# Substitutions in a nanobody designed against an Hpt protein

Target, an Hpt protein from Sediminispirochaeta: MRCMETIIHFDAAESALRLDRETLLMLLDAFFSTREDYIKPIKGAIESRDAEALRSEAHRLKGAANNLRVTKIGTLAQTLEKSSSDADPSLLLSTLEQIEVSFSAGEKELSVLKSEV

Starting nanobody, numbered sequentially along the chain: QVQLVESGGGLVQAGDSLRLSCAASGLTISDYSMGWFRQAPGREREFVASITRSGITFYGTDSVKGRFAISRDNAKNTMYLQMNSLKPEDTAVYYCAALRRISRGGYEFYWGQGTQVTVSS

Computed backbone of the complex, before any changes:
Amino acid sequence: MRCMETIIHFDAAESALRLDRETLLMLLDAFFSTREDYIKPIKGAIESRDAEALRSEAHRLKGAANNLRVTKIGTLAQTLEKSSSDADPSLLLSTLEQIEVSFSAGEKELSVLKSEV
Amino acid sequence: QVQLVESGGGLVQAGDSLRLSCAASGLTISDYSMGWFRQAPGREREFVASITRSGITFYGTDSVKGRFAISRDNAKNTMYLQMNSLKPEDTAVYYCAALRRISRGGYEFYWGQGTQVTVSS
């Protein structure tokens, strides 16, 4: 059985950013190691029912993820960004959980990329 | 123990220049690719510049190219970021990073603690 969806589209990121492998690994490590800088504000916005903050924080995550071609996280962030102001908080938290799972899966992929030689 | 310590930040006016330093201890930078990143409040951490062990350089955005120059002085175990023609949008905490491939197919990766650069108009 094949693995599920790829989180880090490494070749696409390398091509789009015109960076060598080691520099791209630095960028990816920065993104994944600071995951709580994205997750905490999003969760806080959902729990406080602050639709404006949610849209803003989700937009920020979407931009960072898509720039690095971490597109699953970018797509999930877009779902939060486009959510209606009266969306059910439990549905929003379910989407955030998928983001958290995707961060964890991406961290495993990054560990493999760092170990390749 | 490995430490990367940034210095040279501060408050300056638009158009000024600054040189940031990243002094390493516990590692020999000639074995590492080195990089500079920056993060403004409420913003994602942004790639600024990197330099390979052989001295090949990369820069993040067009607004950085031509204004910033990364360099390394292996004898002093220190990496630099020369920042010219500073703009208010360059205001951020600047972090250095070090990365190397290890013989067992993995990488070592270290971050510094950051230095604040503030550019007033």
């Amino acid at each position: 059985m094949r693995c599920m969806e790829t989180i880090i589209h490494f070749d696409a990121a390398e091509s789009a950013l015109r960076l060598d492998r080691e520099t791209l690994l630095m960028l990816l490590d920065a993104f994944f190691s600071t995951r709580e800088d994205y997750i905490k504000p999003i969760k806080g916005a959902i729990e406080s029912r602050d639709a404006e903050a949610l849209r803003s924080e989700a937009h920020r995550l979407k931009g960072a993820a898509n720039n690095l071609r971490v597109t699953k996280i970018g797509t999930l962030a877009q779902t939060l960004e486009k959510s209606s102001s009266d969306a059910d908080p439990s549905l929003l938290l379910s989407t955030l959980e998928q983001i958290e799972v995707s961060f964890s899966a991406g961290e495993k992929e990054l560990s493999v990329l760092k170990s390749e030689v | 123990q490995v430490q990367l310590v940034e210095s040279g930040g501060g408050l300056v006016q638009a158009g000024d220049s600054l040189r940031l330093s990243c002094a390493a201890s516990g590692l020999t930078i000639s074995d590492y690719s080195m990089g500079w990143f920056r993060q403004a409040p409420g913003r994602e951490r942004e790639f600024v510049a990197s330099i390979t062990r052989s001295g090949i350089t990369f820069y993040g955005t067009d607004s950085v190219k031509g204004r910033f120059a990364i360099s390394r002085d292996n004898a002093k175990n220190t990496m630099y970021l020369q920042m010219n023609s500073l703009k208010p949008e360059d205001t951020a905490v600047y972090y250095c990073a070090a990365l190397r491939r290890i013989s067992r197919g993995g990488y070592e990766f270290y971050w510094g603690q950051g230095t604040q650069v503030t550019v007033s108009s």

All structures and outcomes here are computed predictions, plausible but not verified by measurement.

## Trial 1: S33→I

The S33→I variant is predicted to engage the target less strongly than the parent, the best design so far, which is retained. In CDR1, S33 packs against target E22 and hydrogen-bonds to it. Isoleucine cannot make that bond, which may explain why the variant has no reliable binding pose.

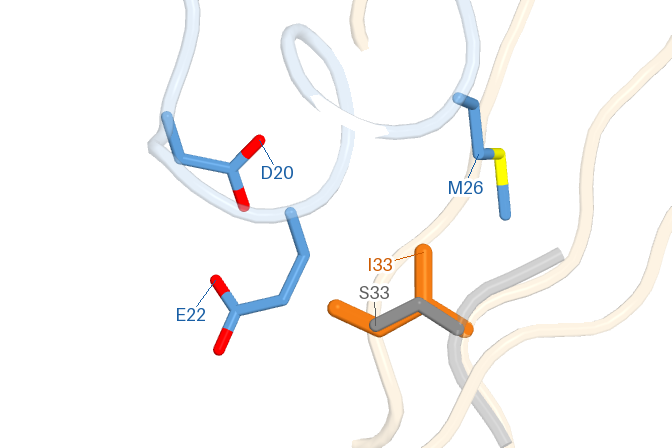
S33→I near target D20, E22 and M26, with the old side chain gray, the new one orange and target residues blue. The close-ups each come from a single predicted structure, whose polar contacts are dashed; the description keeps to bonds found in a majority of the models.

## Trial 2: G35→L

With G35→L, the binder may well bind less avidly, by prediction, so glycine stays. This CDR1 residue only grazes target M26. Leucine leaves the pose uncertain, perhaps because there is little room for a side chain.

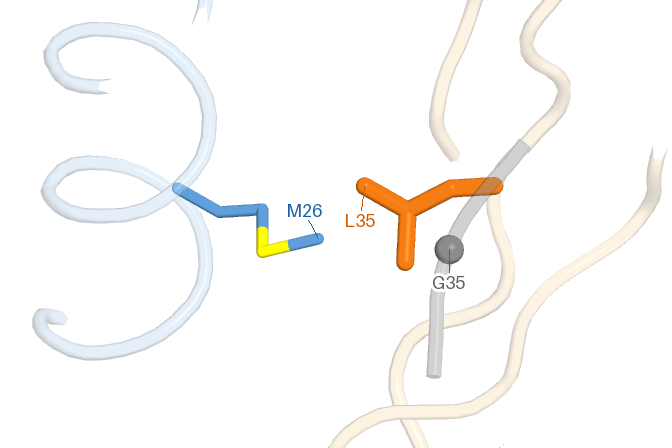
G35→L beside target M26.

## Trial 3: L99→Y

If L99→Y is tested, it is expected to come out behind the parent, so it is dropped. In CDR3, L99 packs against target E22 and M26. The variant cannot be placed with confidence, suggesting that a rigid, polar-tipped ring fits here less well than leucine.

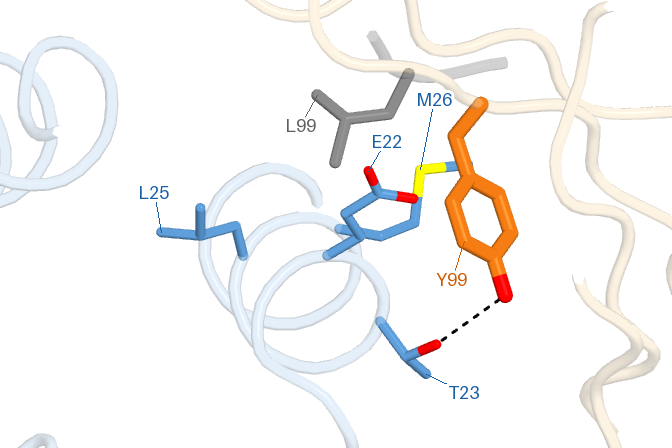
L99→Y among target E22, T23, L25 and M26.

## Trial 4: G35→F

The G35→F variant engages the target less strongly than the parent in the model and is discarded. As with leucine, no dependable pose emerges. Both results suggest that glycine's light touch on target M26 leaves no cavity for a bulky group.

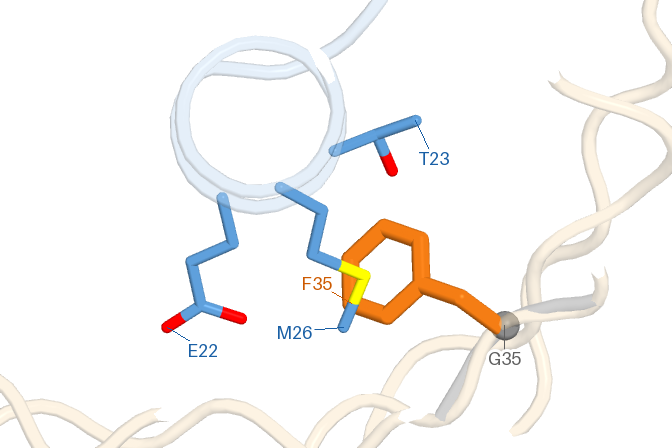
G35→F, overlaid on the parent's pose, near target E22, T23 and M26.

## Trial 5: S33→N and G105→L

With S33→N and G105→L, the binder is predicted to bind less avidly, and neither is kept. In the parent, S33 hydrogen-bonds to target E22, and G105 in CDR3 makes a backbone hydrogen bond with target E116. The variant's pose is unresolved. Asparagine's longer reach or leucine's restriction of the loop could be responsible.

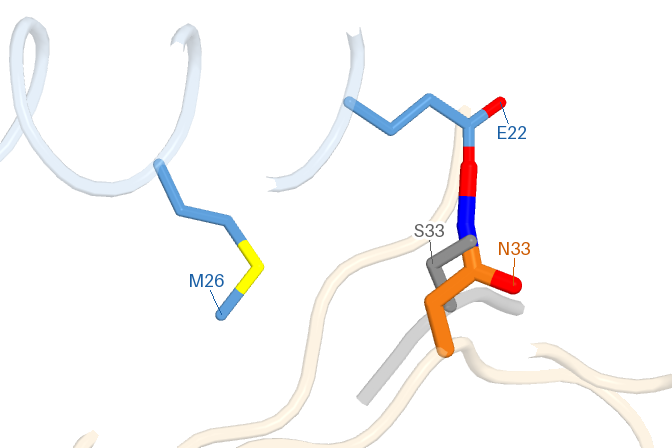
S33→N near target E22 and M26.

## Trial 6: F58→L and L99→H

If F58→L and L99→H are tested together, they are expected to trail the parent, which stands. F58 in CDR2 rests on target L19 and D20, and L99 on target E22 and M26. The variant has no trustworthy pose. One substitution removes an aromatic face and the other adds polarity, but their effects cannot be separated here.

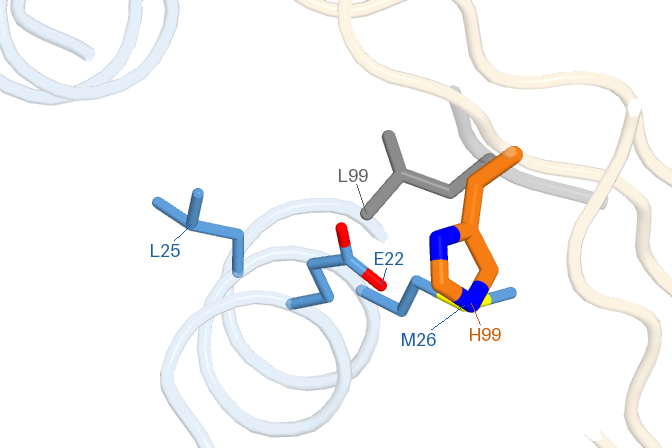
L99→H beside target E22, L25 and M26.

## Trial 7: F109→R

The F109→R variant is predicted to engage the target less strongly, so it is set aside. In CDR3, F109 covers target L25, M26 and D29. Arginine could in principle pair with the aspartate, but no convincing pose results. A charge probably sits poorly against the leucine and methionine.

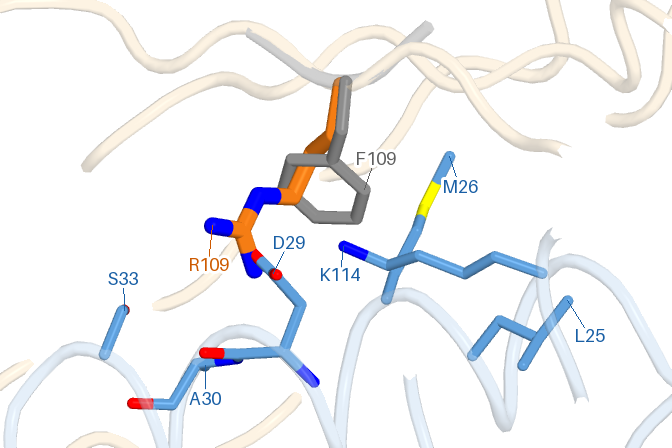
F109→R, overlaid on the parent's pose, near target L25, M26, D29, A30, S33 and K114.

## Trial 8: T57→I

With T57→I, the binder may well bind more avidly, according to the model, and this variant becomes the parent. Neither residue at this CDR2 position makes steady contact with the target, so the contacts do not explain the gain.

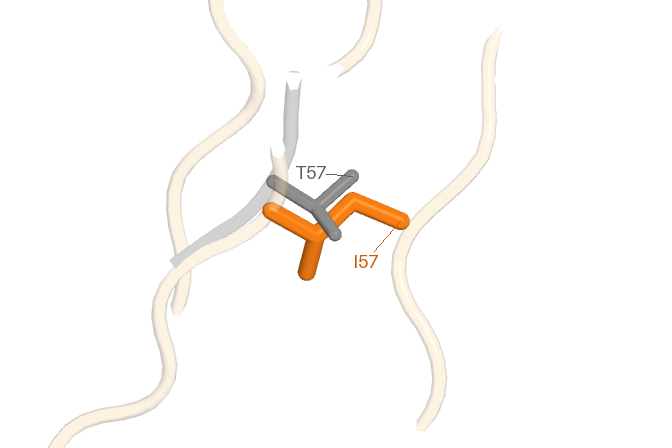
T57→I, with no target residue close enough to draw.

## Trial 9: S33→Y

If S33→Y is tested, it is expected to fall far behind the parent, so serine remains. Serine's hydrogen bond and packing with target E22 give way to an uncertain pose. Tyrosine also has a hydroxyl, but carries it on a long, bulky side chain. Every replacement tried here is larger than serine, suggesting that size matters.

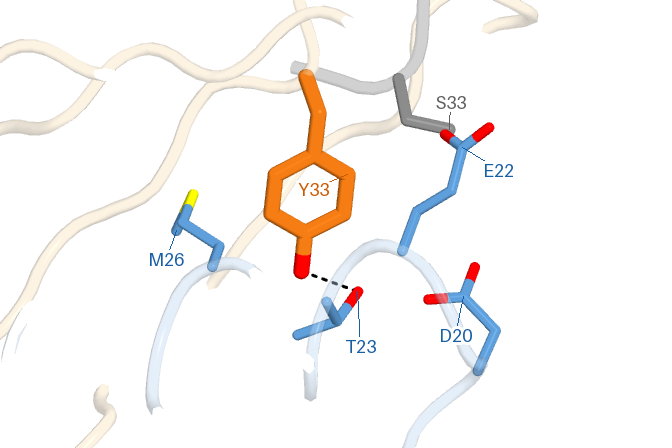
S33→Y among target D20, E22, T23 and M26.

## Trial 10: R101→K

The R101→K variant has weaker predicted binding than the parent and is not adopted. In this parent, R101 of CDR3 packs against target V117, whereas lysine only brushes target V117 and E22. The charge is unchanged, so arginine's reach and broad guanidinium group probably matter.

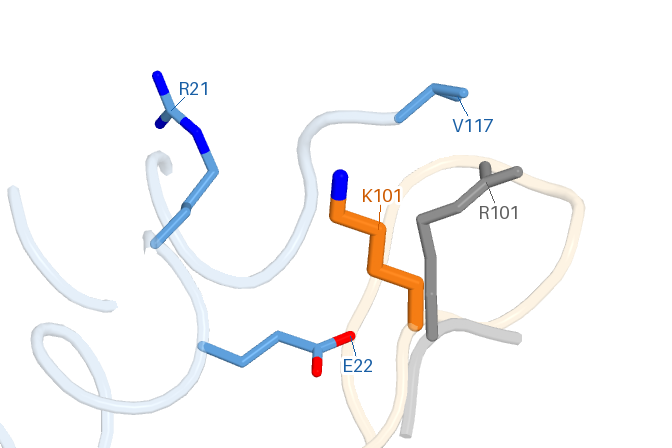
R101→K near target R21, E22 and V117.

## Trial 11: Y32→N

With Y32→N, the binder is expected to bind more avidly, and the substitution is carried forward. Neither side chain at this CDR1 position steadily touches the target. Elsewhere, binder Y107 switches its hydrogen bond from target R21 to E22, binder L99 loses its packing on target M26, and the backbone of binder G42 loses a hydrogen bond to target R60. The benefit appears indirect, and these mixed changes do not clearly explain it.

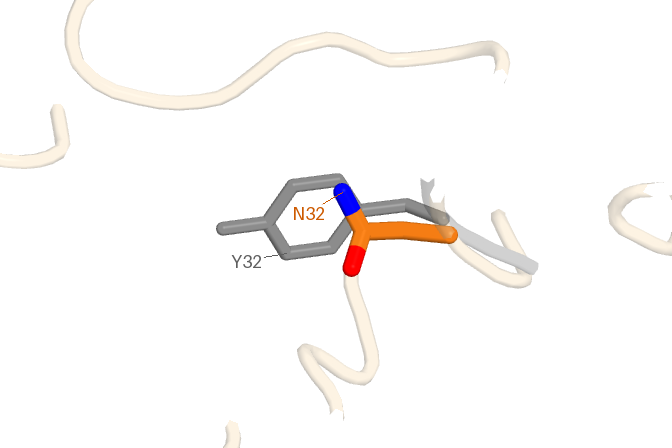
Y32→N, with no target residue near enough to show.

## Trial 12: F58→L

If F58→L is tested alone, it is predicted to come out far behind the parent, so phenylalanine stays. The ring now lies against target L19, D20 and T23, while leucine yields no credible pose. Hydrophobicity alone seems insufficient, and this patch probably needs a broad, flat side chain.

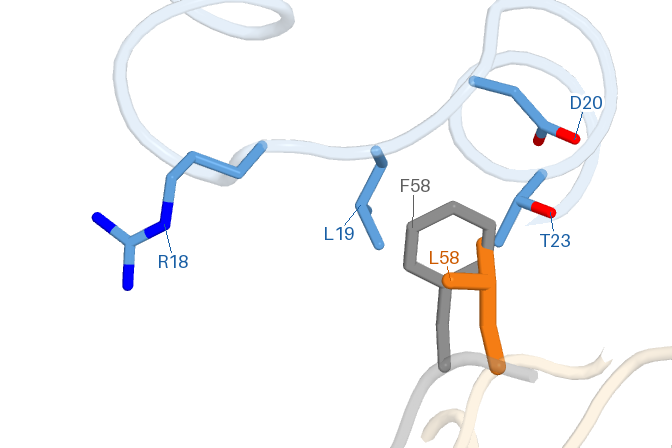
F58→L beside target R18, L19, D20 and T23.

## Trial 13: F109→I

The F109→I variant is predicted to engage the target more strongly and becomes the parent. Phenylalanine packs against target L25, M26, D29 and K114. Isoleucine keeps the contacts with D29 and K114, while binder L99 gains packing on target L25. A smaller side chain that remains nonpolar, unlike arginine, may let its neighbor settle more closely.

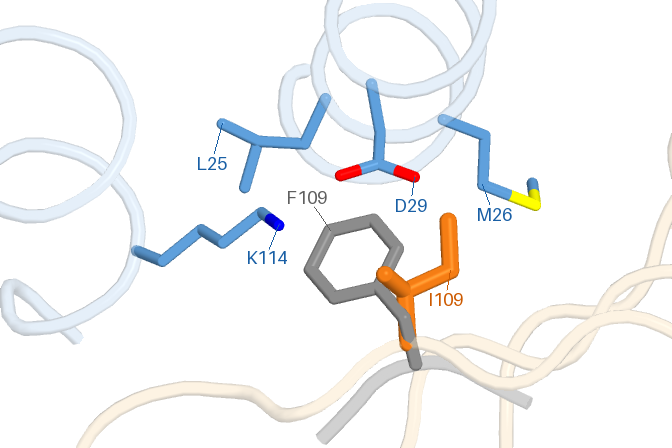
F109→I among target L25, M26, D29 and K114.

## Trial 14: F58→Y and Y107→R

With F58→Y and Y107→R, the binder may well bind more avidly in the model, and both are kept. Y58 preserves the aromatic packing on target L19 and D20.

In CDR3, Y107 hydrogen-bonds to target E22 and packs on target E22, L25 and K114. Arginine instead forms a salt bridge with E22 and hydrogen-bonds to the backbone of target E116, retaining both the packing and a backbone hydrogen bond with K114. Binder I109 takes up contact with L25.

Against this, R107 lies near the like-charged target R21, and binder R53 loses its salt bridge with E22. The new polar contacts plausibly outweigh these costs, but neither substitution can be credited alone.

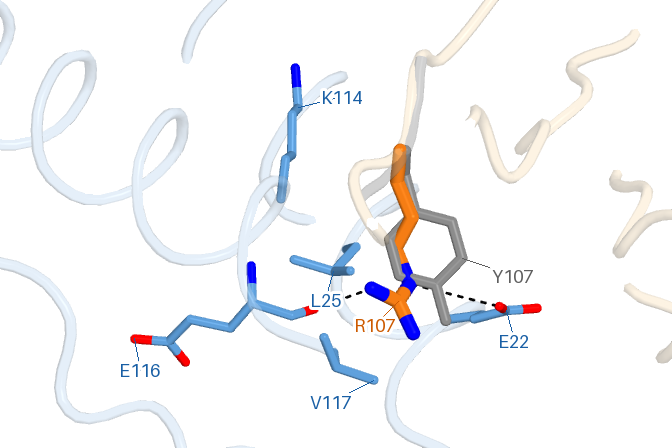
Y107→R near target E22, L25, K114, E116 and V117.

## Trial 15: R107→I

If R107→I is tested, it is expected to come out behind the parent, so arginine is retained. Isoleucine packs on target L25 and K114 and keeps the backbone hydrogen bond with K114, while binder F47 gains contact with target L19. However, the salt bridge to target E22 and the hydrogen bond to target E116 disappear. These seem worth more than added packing and relief from the charge of target R21.

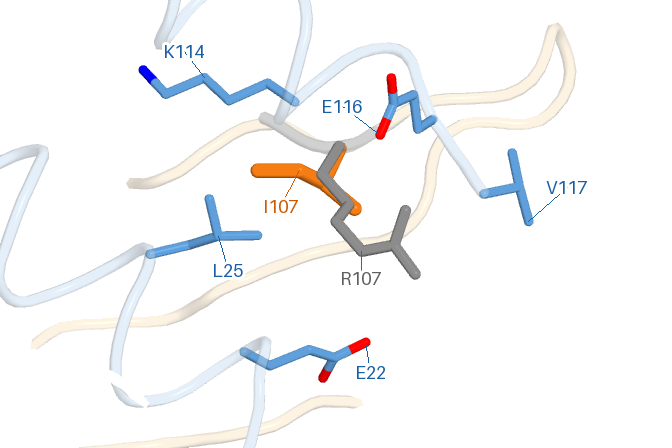
R107→I near target E22, L25, K114, E116 and V117.

## Trial 16: M34→I and Y58→V

The variant with M34→I and Y58→V is predicted to engage the target far less strongly and is rejected. In CDR1, M34 only skims target M26, and isoleucine makes no steady contact. Valine hardly reaches target L19 and D20, where tyrosine packs. Binder F47 gains contact with L19, but binder F37 loses target A30. Trial 12 makes the missing ring the likelier cause, although M34→I may contribute.

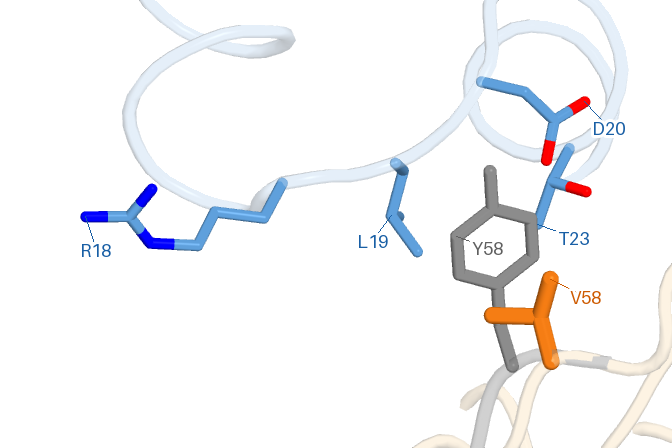
Y58→V beside target R18, L19, D20 and T23.

## Trial 17: A97→V and G105→Y

With A97→V and G105→Y, the binder is expected to bind about as before, and the parent is kept. In CDR3, V97 turns alanine's glancing contact with target M26 into packing, but binder L99 and I109 lose their own packing on M26. Y105 rests on target V117, whereas glycine lightly touches target K114, S115 and E116. The gains and losses appear to cancel.

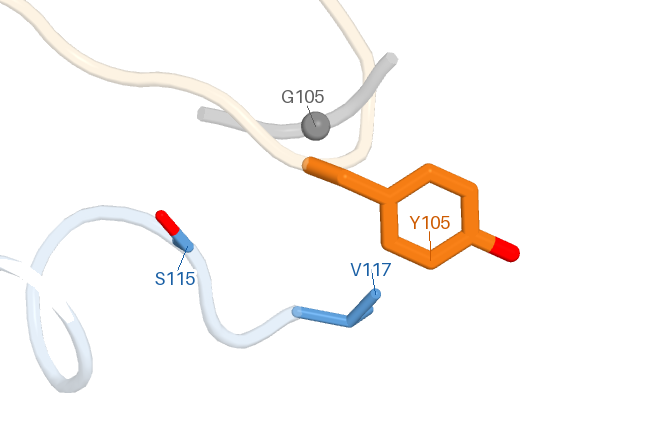
G105→Y near target S115 and V117.

## The final design and what the target favors

The best design comes from trial 14 and carries Y32→N, T57→I, F58→Y, Y107→R and F109→I. It is predicted to bind far better than the starting nanobody, with a confidently modelled interface.

Final sequence: QVQLVESGGGLVQAGDSLRLSCAASGLTISDNSMGWFRQAPGREREFVASITRSGIIYYGTDSVKGRFAISRDNAKNTMYLQMNSLKPEDTAVYYCAALRRISRGGREIYWGQGTQVTVSS

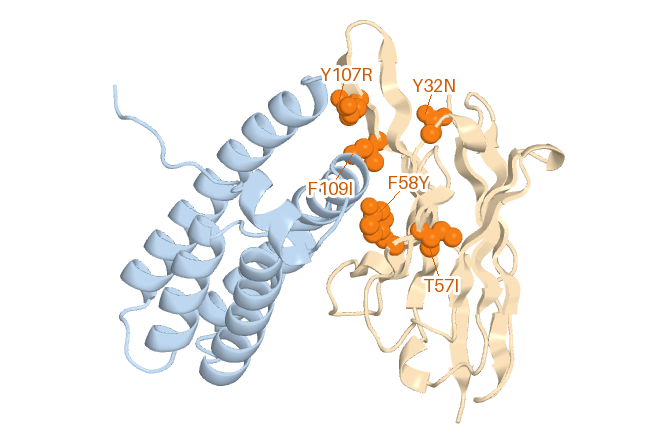
The final complex, with the target pale blue, the binder pale orange and side chains that differ from the start as orange spheres.

The predictions favor nonpolar cover for the target helix bearing L25, M26, L27 and A30. Binder L99 and I109 supply aliphatic packing, supported by framework F37, F47 and W111. Around this patch, binder S50, W111 and Q39 hydrogen-bond to target T23, D29 and D37, respectively, and binder E44 pairs with target R60. These supporting residues are not varied in the trials.

Target E22 is the polar anchor. It favors a small hydrogen-bonding serine at binder position 33 and arginines at 101 and 107, both of which form salt bridges with it in the final model. Binder R107 also ties CDR3 to the target backbone at K114 and E116. Target L19 and D20 favor an aromatic ring at binder position 58. Away from the contacts, binder N32 and I57 are favored for reasons that remain unclear.

The predictions argue against bulk at binder positions 33 and 35, a polar ring at 99, a positive charge at 109, replacing either anchoring arginine, and losing the ring at 58.